User: The target is a DUF4253 domain-containing protein from Actinomycetes.

Target sequence: MGWQGPVNHHPPSPLSAMLRSWEDRFGVRVVRVGFDTLDVSVAAPPVTEEHALHVAAEHFAFCPDNVQQGPETLREYAKAIQGGNSWSFWWD

Starting binder sequence: SNNVKVYQLRDTLTDGDNTYRLHPVFEVEGDNPEPIVAIVTDLTKGRFLKTVSPKSVDGDTATFEINGKTVTYDAKELLDSARSGRVFIDAAEQ

Modelled complex:
């Protein structure tokens, strides 16, 4: 896959399904789409450590570079998003 | 730039007319894998269902309960599979 931004153009895909689920579960809304980036607002973020860890794993499935190129563990990544009202994704 | 690696594998669970994709996710430091969650997708309906923590972990074995069924993974064997290049997820196929 050479194209960036949302990970695919063809609903329904597993990755489009993930974005749809985040909209339903967390009130996620896309606020900016760049060439290789995606920024979303999060109205109702995960607030417990366990829930944030679940979402961190979902972020890894959606955008592996966010975990592999940023915080080195899912637990550190989870701390960064726990209670957070904004998620940013970058594909290298 | 990565001192810790995260792996995600595919598995399939059939329950009646529904087929589910399971993505066990492990975090590995050195040779020590830690099971974190299993992500569950409904392949029949093409949608995400849930992400679950292990019901139990005993040594290298992680057990998940999904729709009343128990699914067990050996984290060391999953790590060996990942290192042999058999790791696949829809996002990782980019």
């Amino acid at each position: 896959m050479g194209w960036q931004g949302p990970v695919n153009h063809h609903p329904p895909s597993p990755l489009s399904a993930m974005l749809r689920s985040w909209e339903d579960r967390f009130g996620v809304r896309v606020v900016r789409v760049g060439f290789d980036t995606l920024d979303v607002s999060v109205a109702a973020p995960p607030v417990t450590e366990e829930h944030a860890l679940h979402v961190a794993a979902e972020h890894f499935a959606f955008c592996p570079d966010n975990v592999q190129q940023g915080p080195e563990t899912l637990r550190e990544y989870a701390k960064a998003i726990q209670g957070g009202n904004s998620w940013s994704f970058w594909w290298d | 730039s990565n001192n810790v690696k995260v792996y995600q594998l595919r598995d399939t669970l059939t329950d009646g007319d529904n087929t589910y994709r399971l993505h066990p996710v492990f975090e590995v430091e050195g040779d020590n894998p830690e099971p974190i969650v299993a992500i569950v997708t409904d392949l029949t309906k093409g949608r995400f269902l849930k992400t679950v923590s292990p019901k139990s972990v005993d040594g290298d074995t992680a057990t998940f309960e999904i729709n009343g069924k128990t699914v067990t993974y050996d984290a060391k064997e999953l790590l060996d599979s990942a290192r042999s290049g058999r790791v696949f997820i829809d996002a990782a196929e980019q």

Reply: All structures and binding effects discussed here are computed, not measured.

User: The first trial is F48R+T51Y+A91I. Binder Phe48 rests against target Met18, Ser21, Arg25 and Glu58, Thr51 hydrogen-bonds to target His54 and Glu58, and Ala91 grazes target Ala61. Which binds more tightly, variant or starting design?

Reply: The starting design, by a wide predicted margin, so it remains the template. The variant has no reliable docking position. Arginine near target Arg25, or tyrosine crowding threonine's place, could be responsible.

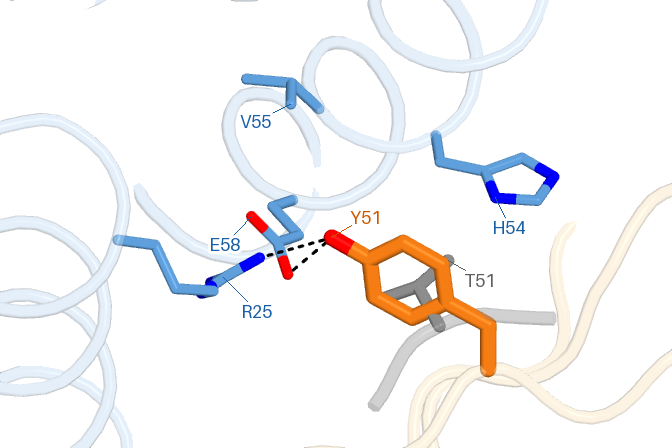
T51Y near target Arg25, His54 and Glu58, with the old side chain gray, the new one orange and target residues blue. The close-ups each come from a single predicted structure, whose polar contacts are dashed; the text follows the consensus of the predictions, so the two can differ.

User: In N2Q+E27N, Asn2 has no lasting contact, while Glu27 touches target Thr73, hydrogen-bonds to the Leu74 backbone and forms a salt bridge with Arg75. How does binding shift?

Reply: Sharply downward in the prediction, with no dependable complex. Asparagine is shorter and uncharged, so losing the salt bridge is a plausible cause.

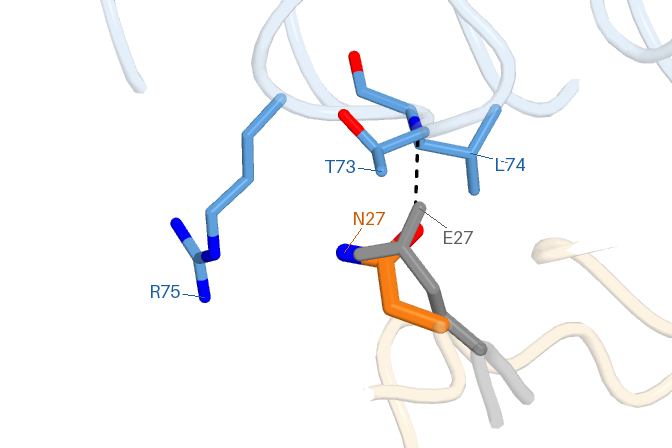
E27N beside target Thr73, Leu74 and Arg75.

User: F48L+T51S shrinks the binder residues facing target Met18 and His54, both of which also touch target Glu58. Keep, cut or indifferent?

Reply: Cut; predicted binding is much worse. The binder shifts, Leu48 reaches only target Met18, and Ser51 holds target Glu58 but loses His54. Binder Ser53 also loses its hydrogen bond to target Glu50. Trimming both may leave this strand too little support.

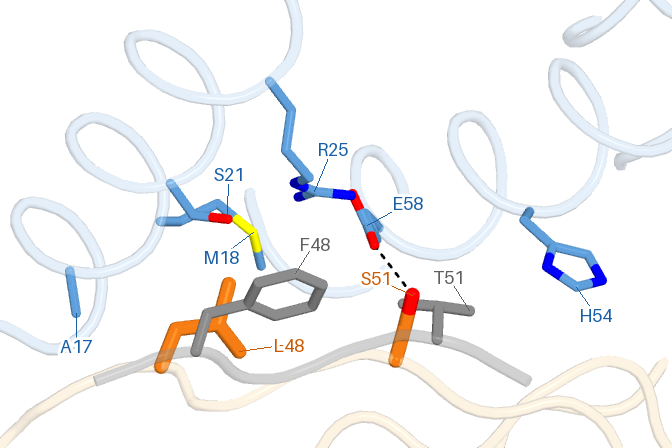
F48L+T51S with target Met18, Ser21, Arg25, His54 and Glu58.

User: E27A+E34R+E93S replaces both glutamates that pair with target Arg75, plus one without a stable contact. Where does it land relative to the template?

Reply: Far below it in predicted binding, with no trustworthy placement. Removing two negative partners and adding a positive charge probably makes target Arg75 an unwelcome neighbor.

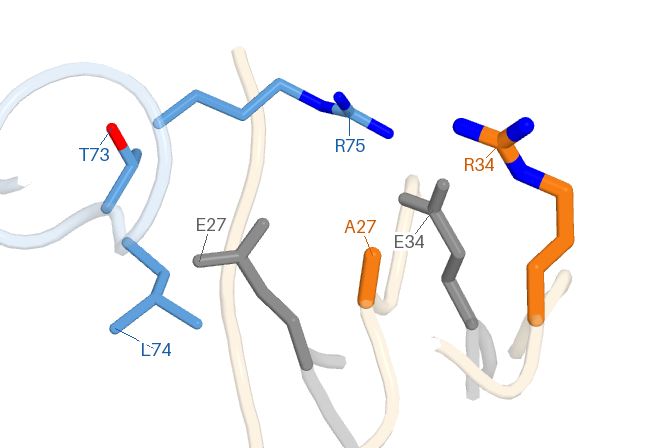
E27A+E34R near target Thr73, Leu74 and Arg75.

User: Next is P24I+F48L. Pro24 makes no consistent contact, and Phe48 lies on the target patch around Met18. Does this compromise recognition?

Reply: No, predicted recognition improves, and this becomes the template. Leu48 touches target Met18 and Ser21, while Ile24 makes no regular contact. The binder repositions, bringing its His23 onto target Ala61 and its Val25 onto target Phe60, though the contacts with target Thr73 from Glu27 and Glu50 from Ser53 go. Replacing proline may regularize the strand. Since F48L also appeared in a losing variant, its companions evidently matter.

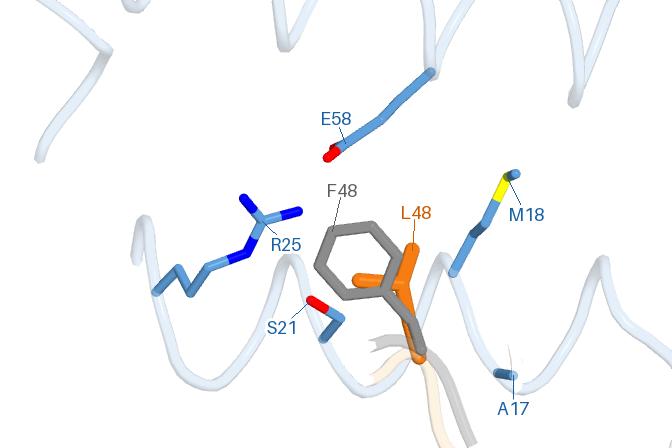
F48L with target Met18, Ser21, Arg25 and Glu58.

User: For E34Q+I39M, Glu34 pairs with target Arg75, and Ile39 sits against target Ala57 and Glu58. Which binds more tightly, variant or template?

Reply: The template is predicted to, by far; the variant finds no convincing fit. Glutamine removes a charge, and flexible methionine replaces a branched side chain suited to a strand. Either could hurt.

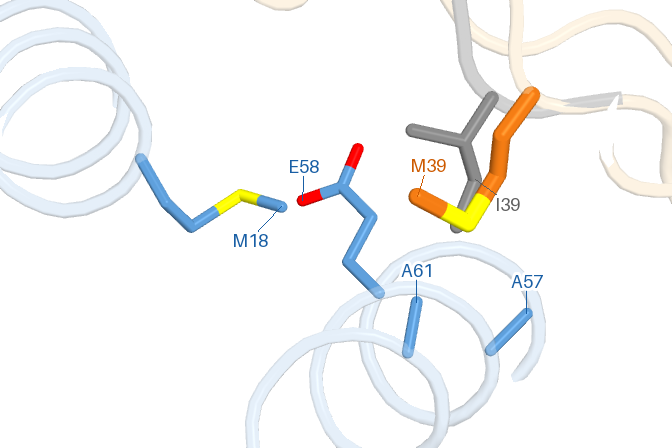
I39M near target Met18, Ala57 and Glu58.

User: E34R+I39L+R47M changes those same two positions, along with Arg47, which brushes target Ala17. Which way does binding move?

Reply: Steeply downward, as modelled, and again the placement is unreliable. Arg34 may repel target Arg75, and leucine may fit differently from isoleucine, but their effects cannot be separated.

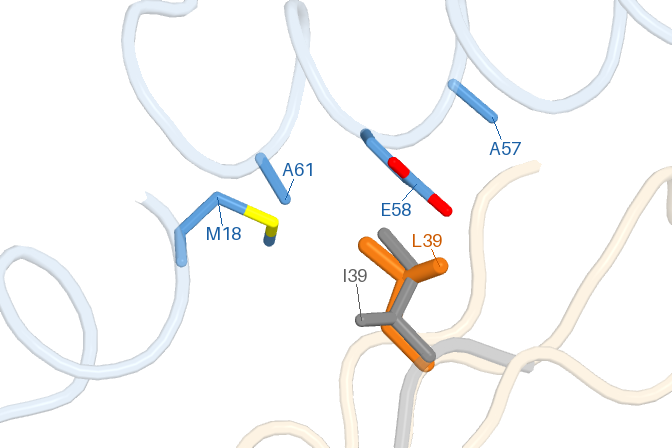
I39L beside target Met18, Ala57 and Glu58.

User: In V6M+T51S, Val6 contacts target Phe60, Val67 and Leu74, and Thr51 contacts target His54 and Glu58. What is your call?

Reply: Cut; predicted binding worsens. Met6 adds target Thr73, Ser51 hydrogen-bonds to both of threonine's partners, and binder Val37 and Ser53 gain contacts too. These gains don't explain the decline, though two β-branched residues, which generally favor strands, are gone.

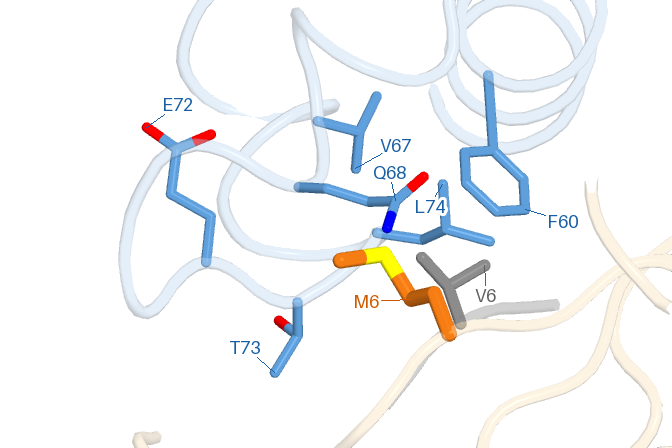
V6M among target Phe60, Val67, Thr73 and Leu74.

User: Now V25I+K45R+G46N. Val25 lies against target Ala57 and Phe60, Lys45 has no persistent contact, and Gly46 skims target Pro12 and Ala17. Where does this land?

Reply: Above the template in predicted binding, so it takes over. Ile25 keeps valine's partners, Arg45 adds none, and binder His23 leaves target Ala61. Asn46 touches target Pro12 and Ser13 and hydrogen-bonds to the Ser13 backbone, while its own backbone bonds to target Arg20. This polar attachment may help, as may isoleucine's extra bulk.

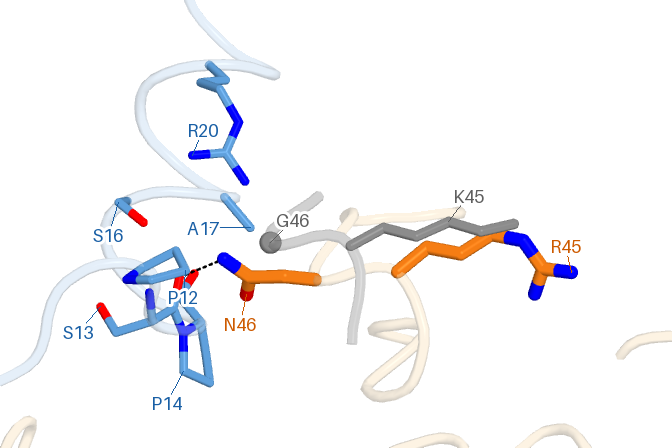
G46N+K45R near target Pro12, Ser13, Ser16 and Arg20.

User: With I36R+L48I+V87D, Ile36 covers target Leu53 and Leu74, Leu48 meets target Met18 and Ser21, and Val87 has no regular partner. Does recognition suffer?

Reply: Yes, it is predicted to weaken. Arg36 loses target Leu53 and puts positive charge near target Arg75, whose salt bridge with binder Glu34 disappears. Ile48 retains only target Met18, and binder Asn46 packs less against target Ser13. Asp87 makes no contact. Repulsion is a likely contributor.

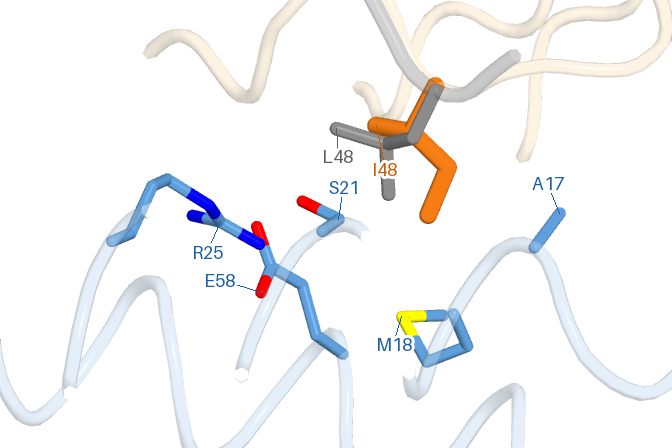
L48I with target Ala17, Met18 and Ser21.

User: In Q8L+V37F, Gln8 touches target Phe60 and Val37 touches target His54. Is the variant or the template the tighter binder?

Reply: The template, by a large computed margin. Leu8 adds target Ala61, and Phe37 spreads over target Leu53, His54, Ala57 and Leu74. However, binder Glu27 loses its hydrogen bond to target Leu74, Glu34 its salt bridge, and Val4 its contact with target Thr73. The ring may wedge that end of the interface open.

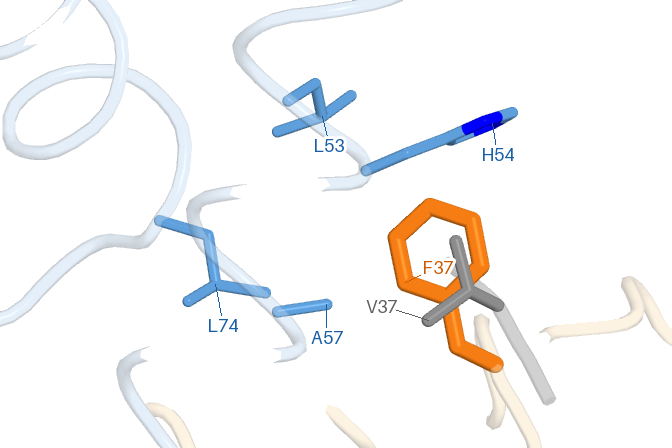
V37F against target Leu53, His54, Ala57 and Leu74.

User: Q8F+I25V changes two residues lying on target Phe60, with Ile25 also touching target Ala57. Does binding shift?

Reply: It is predicted to fall. Both replacements keep the same partners, so the contacts offer no explanation. Valine may fill the space less fully, or phenylalanine may suit position 8 poorly.

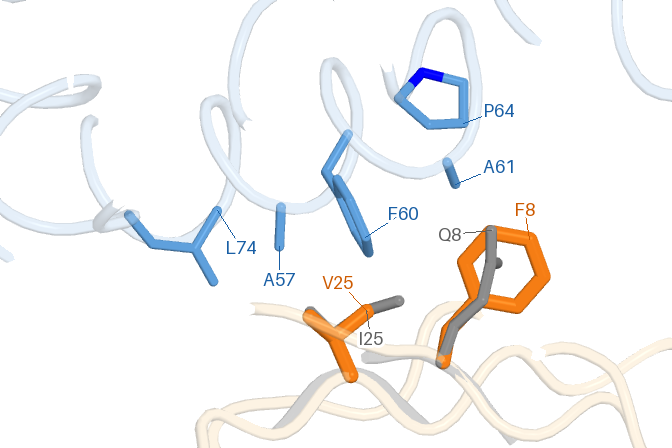
I25V+Q8F near target Ala57, Phe60 and Leu74.

User: R47E+V52A alters two peripheral residues, with Arg47 just reaching target Ala17 and Val52 just reaching target His54. Keep or cut?

Reply: Keep; predicted binding improves, making this the template. Glu47 lightly touches target Ala17 and Arg20, and Ala52 stays marginal. Binder Ile25, Pro35 and Val37 gain target Leu74, Leu53 and Ala57 respectively, while Ile36 loses its packing and Glu34 its salt bridge. A negative charge near target Arg20 and less bulk at 52 may let the binder settle differently.

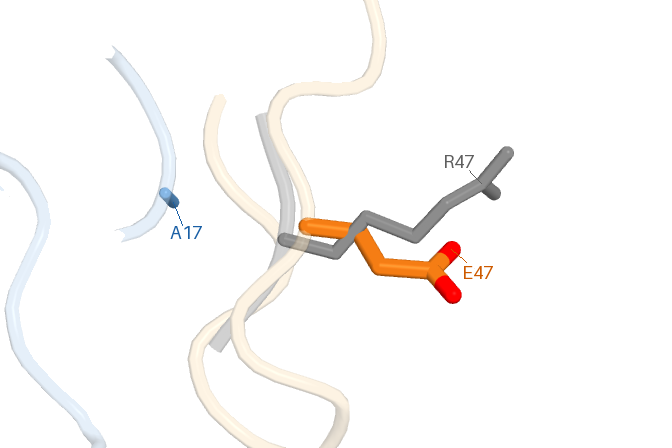
R47E beside target Ala17.

User: For I25L+E47N+L48E, Ile25 contacts target Ala57, Phe60 and Leu74, Glu47 grazes target Ala17 and Arg20, and Leu48 contacts target Met18 and Ser21. Where does it stand against the template?

Reply: Far below, the prediction says, with no credible binding arrangement. Placing a charge against hydrophobic target Met18 is one suspect, though reshaping position 25 or neutralizing 47 could contribute.

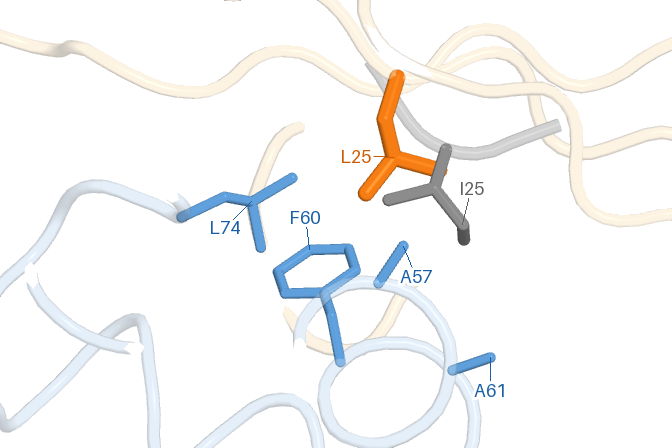
I25L near target Ala57, Phe60 and Leu74.

User: Consider Q8M+V37N+T51H. Gln8 meets target Phe60, Val37 lies on target His54 and Ala57, and Thr51 hydrogen-bonds to target His54 and Glu58. Is recognition compromised?

Reply: Yes, severely in the model. Met8 adds target Ala61 and Asn37 bonds to the target His54 backbone, but His51 holds no lasting contact. Binder Ile25, Pro35 and Ile39 each lose a packing partner. Histidine is probably too large to reproduce threonine's hydrogen bonds.

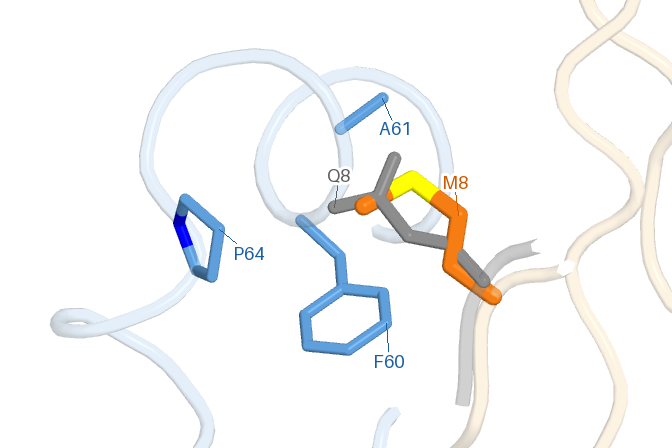
Q8M with target Phe60, Ala61 and Pro64.

User: In N46Q+A52Y, Asn46 touches target Pro12 and hydrogen-bonds to target Ser13, Ser16 and Arg20, while Ala52 brushes target His54. Which binds better, variant or template?

Reply: The template is expected to bind much better. Gln46 keeps most partners but misses target Ser16, and Tyr52 gains nothing. Binder Thr51 loses its backbone bond to target His54, and Pro35 and Leu43 lose target Leu53 and Pro14. The larger side chains may disturb how this strand sits.

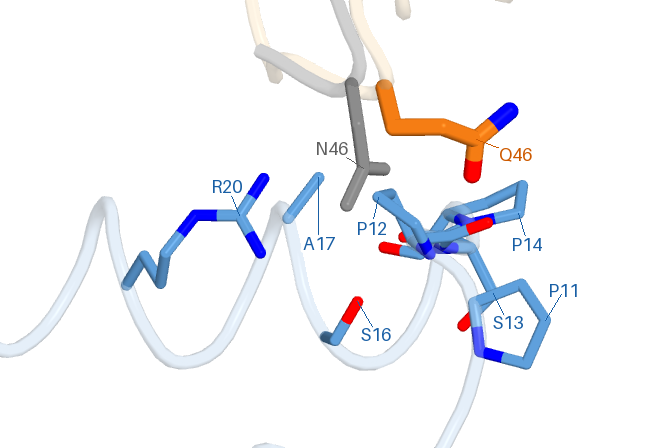
N46Q among target Pro12, Ser13, Ser16 and Arg20.

User: P35A+A52V replaces Pro35, which rests on target Leu53 and Arg75, and restores valine at the position skimming target His54. How does binding respond?

Reply: Predicted binding drops. Ala35 loses both contacts and Val52 remains peripheral. Binder Gln8 gains a hydrogen bond to the target Phe60 backbone, but Ser53 loses its backbone bond to target His54. Proline's ring may supply packing that alanine cannot, although the valine may share the blame.

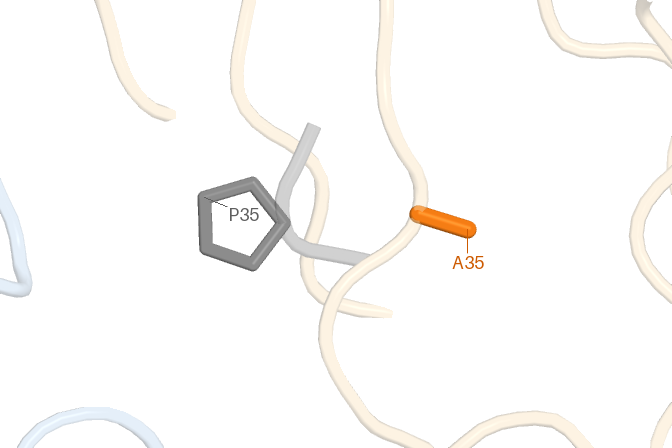
P35A, with the old binder overlaid on the new pose and no target residue close enough to draw.

User: In L43F+L48I+A52R, Leu43 touches target Pro14, Leu48 touches target Met18 and Ser21, and Ala52 is at the fringe of target His54. Keep, cut or indifferent?

Reply: Cut; computed binding is far worse. Ile48 keeps both partners, but Phe43 and Arg52 have none. Binder Glu34 regains its salt bridge and Glu27 and Ile36 add packing, while Ile25, Pro35 and Ile39 each lose some. Added bulk may displace the binder.

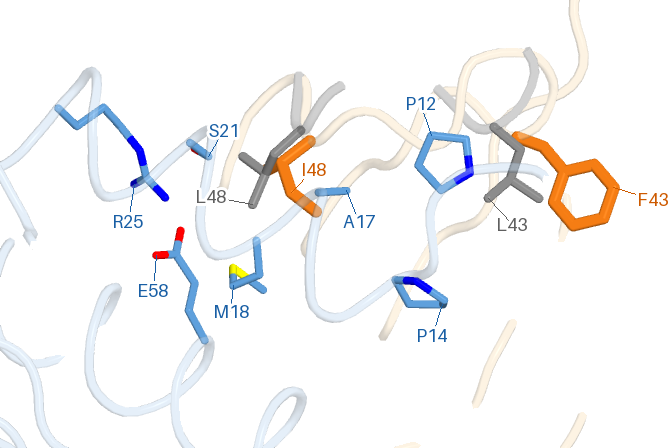
L48I+L43F near target Pro14, Met18 and Ser21.

User: Which design is best overall, and what does this target want?

Reply: The best carries P24I+V25I+K45R+G46N+R47E+F48L+V52A and is predicted to bind far better than the start, with a confidently modelled interface.

Final sequence: SNNVKVYQLRDTLTDGDNTYRLHIIFEVEGDNPEPIVAIVTDLTRNELLKTASPKSVDGDTATFEINGKTVTYDAKELLDSARSGRVFIDAAEQ

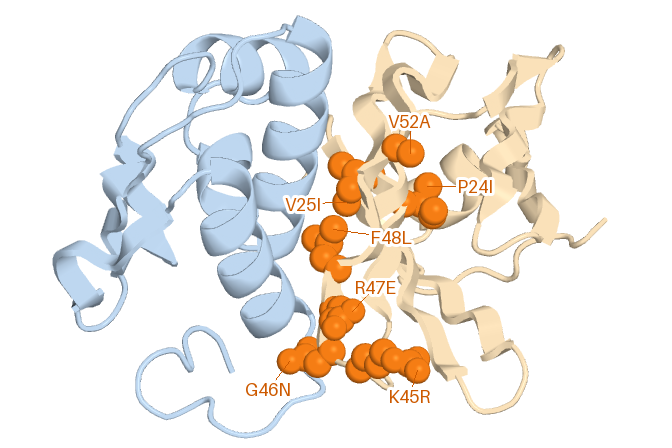
The whole final complex, with the target pale blue, the binder pale orange and side chains that differ from the start as orange spheres.

The predictions favor binder strands that lay moderately sized hydrophobic side chains across the target's helices. Val6 and Ile25 cover target Phe60 and Leu74, Pro35 meets target Leu53, Val37 and Ile39 flank target Ala57, Leu48 sits on target Met18, and Leu43 touches target Pro14.

They also favor well-placed polar groups: binder Glu27 paired with target Arg75, with Glu34 nearby; Thr51 and Ser53 bonding to target His54, with Thr51 also holding Glu58; and Asn46 reaching target Ser13, Ser16 and Arg20. Gln8 beside target Phe60, Glu47 and a small residue at 52 complete the preferred set.

Because every trial combined substitutions, individual preferences remain inferences. The predictions disfavor positive charge near target Arg75, loss of the binder's acidic residues there, charge at binder position 48, and bulky side chains at 37, 43, 51 or 52, even when a larger residue touches more of the target.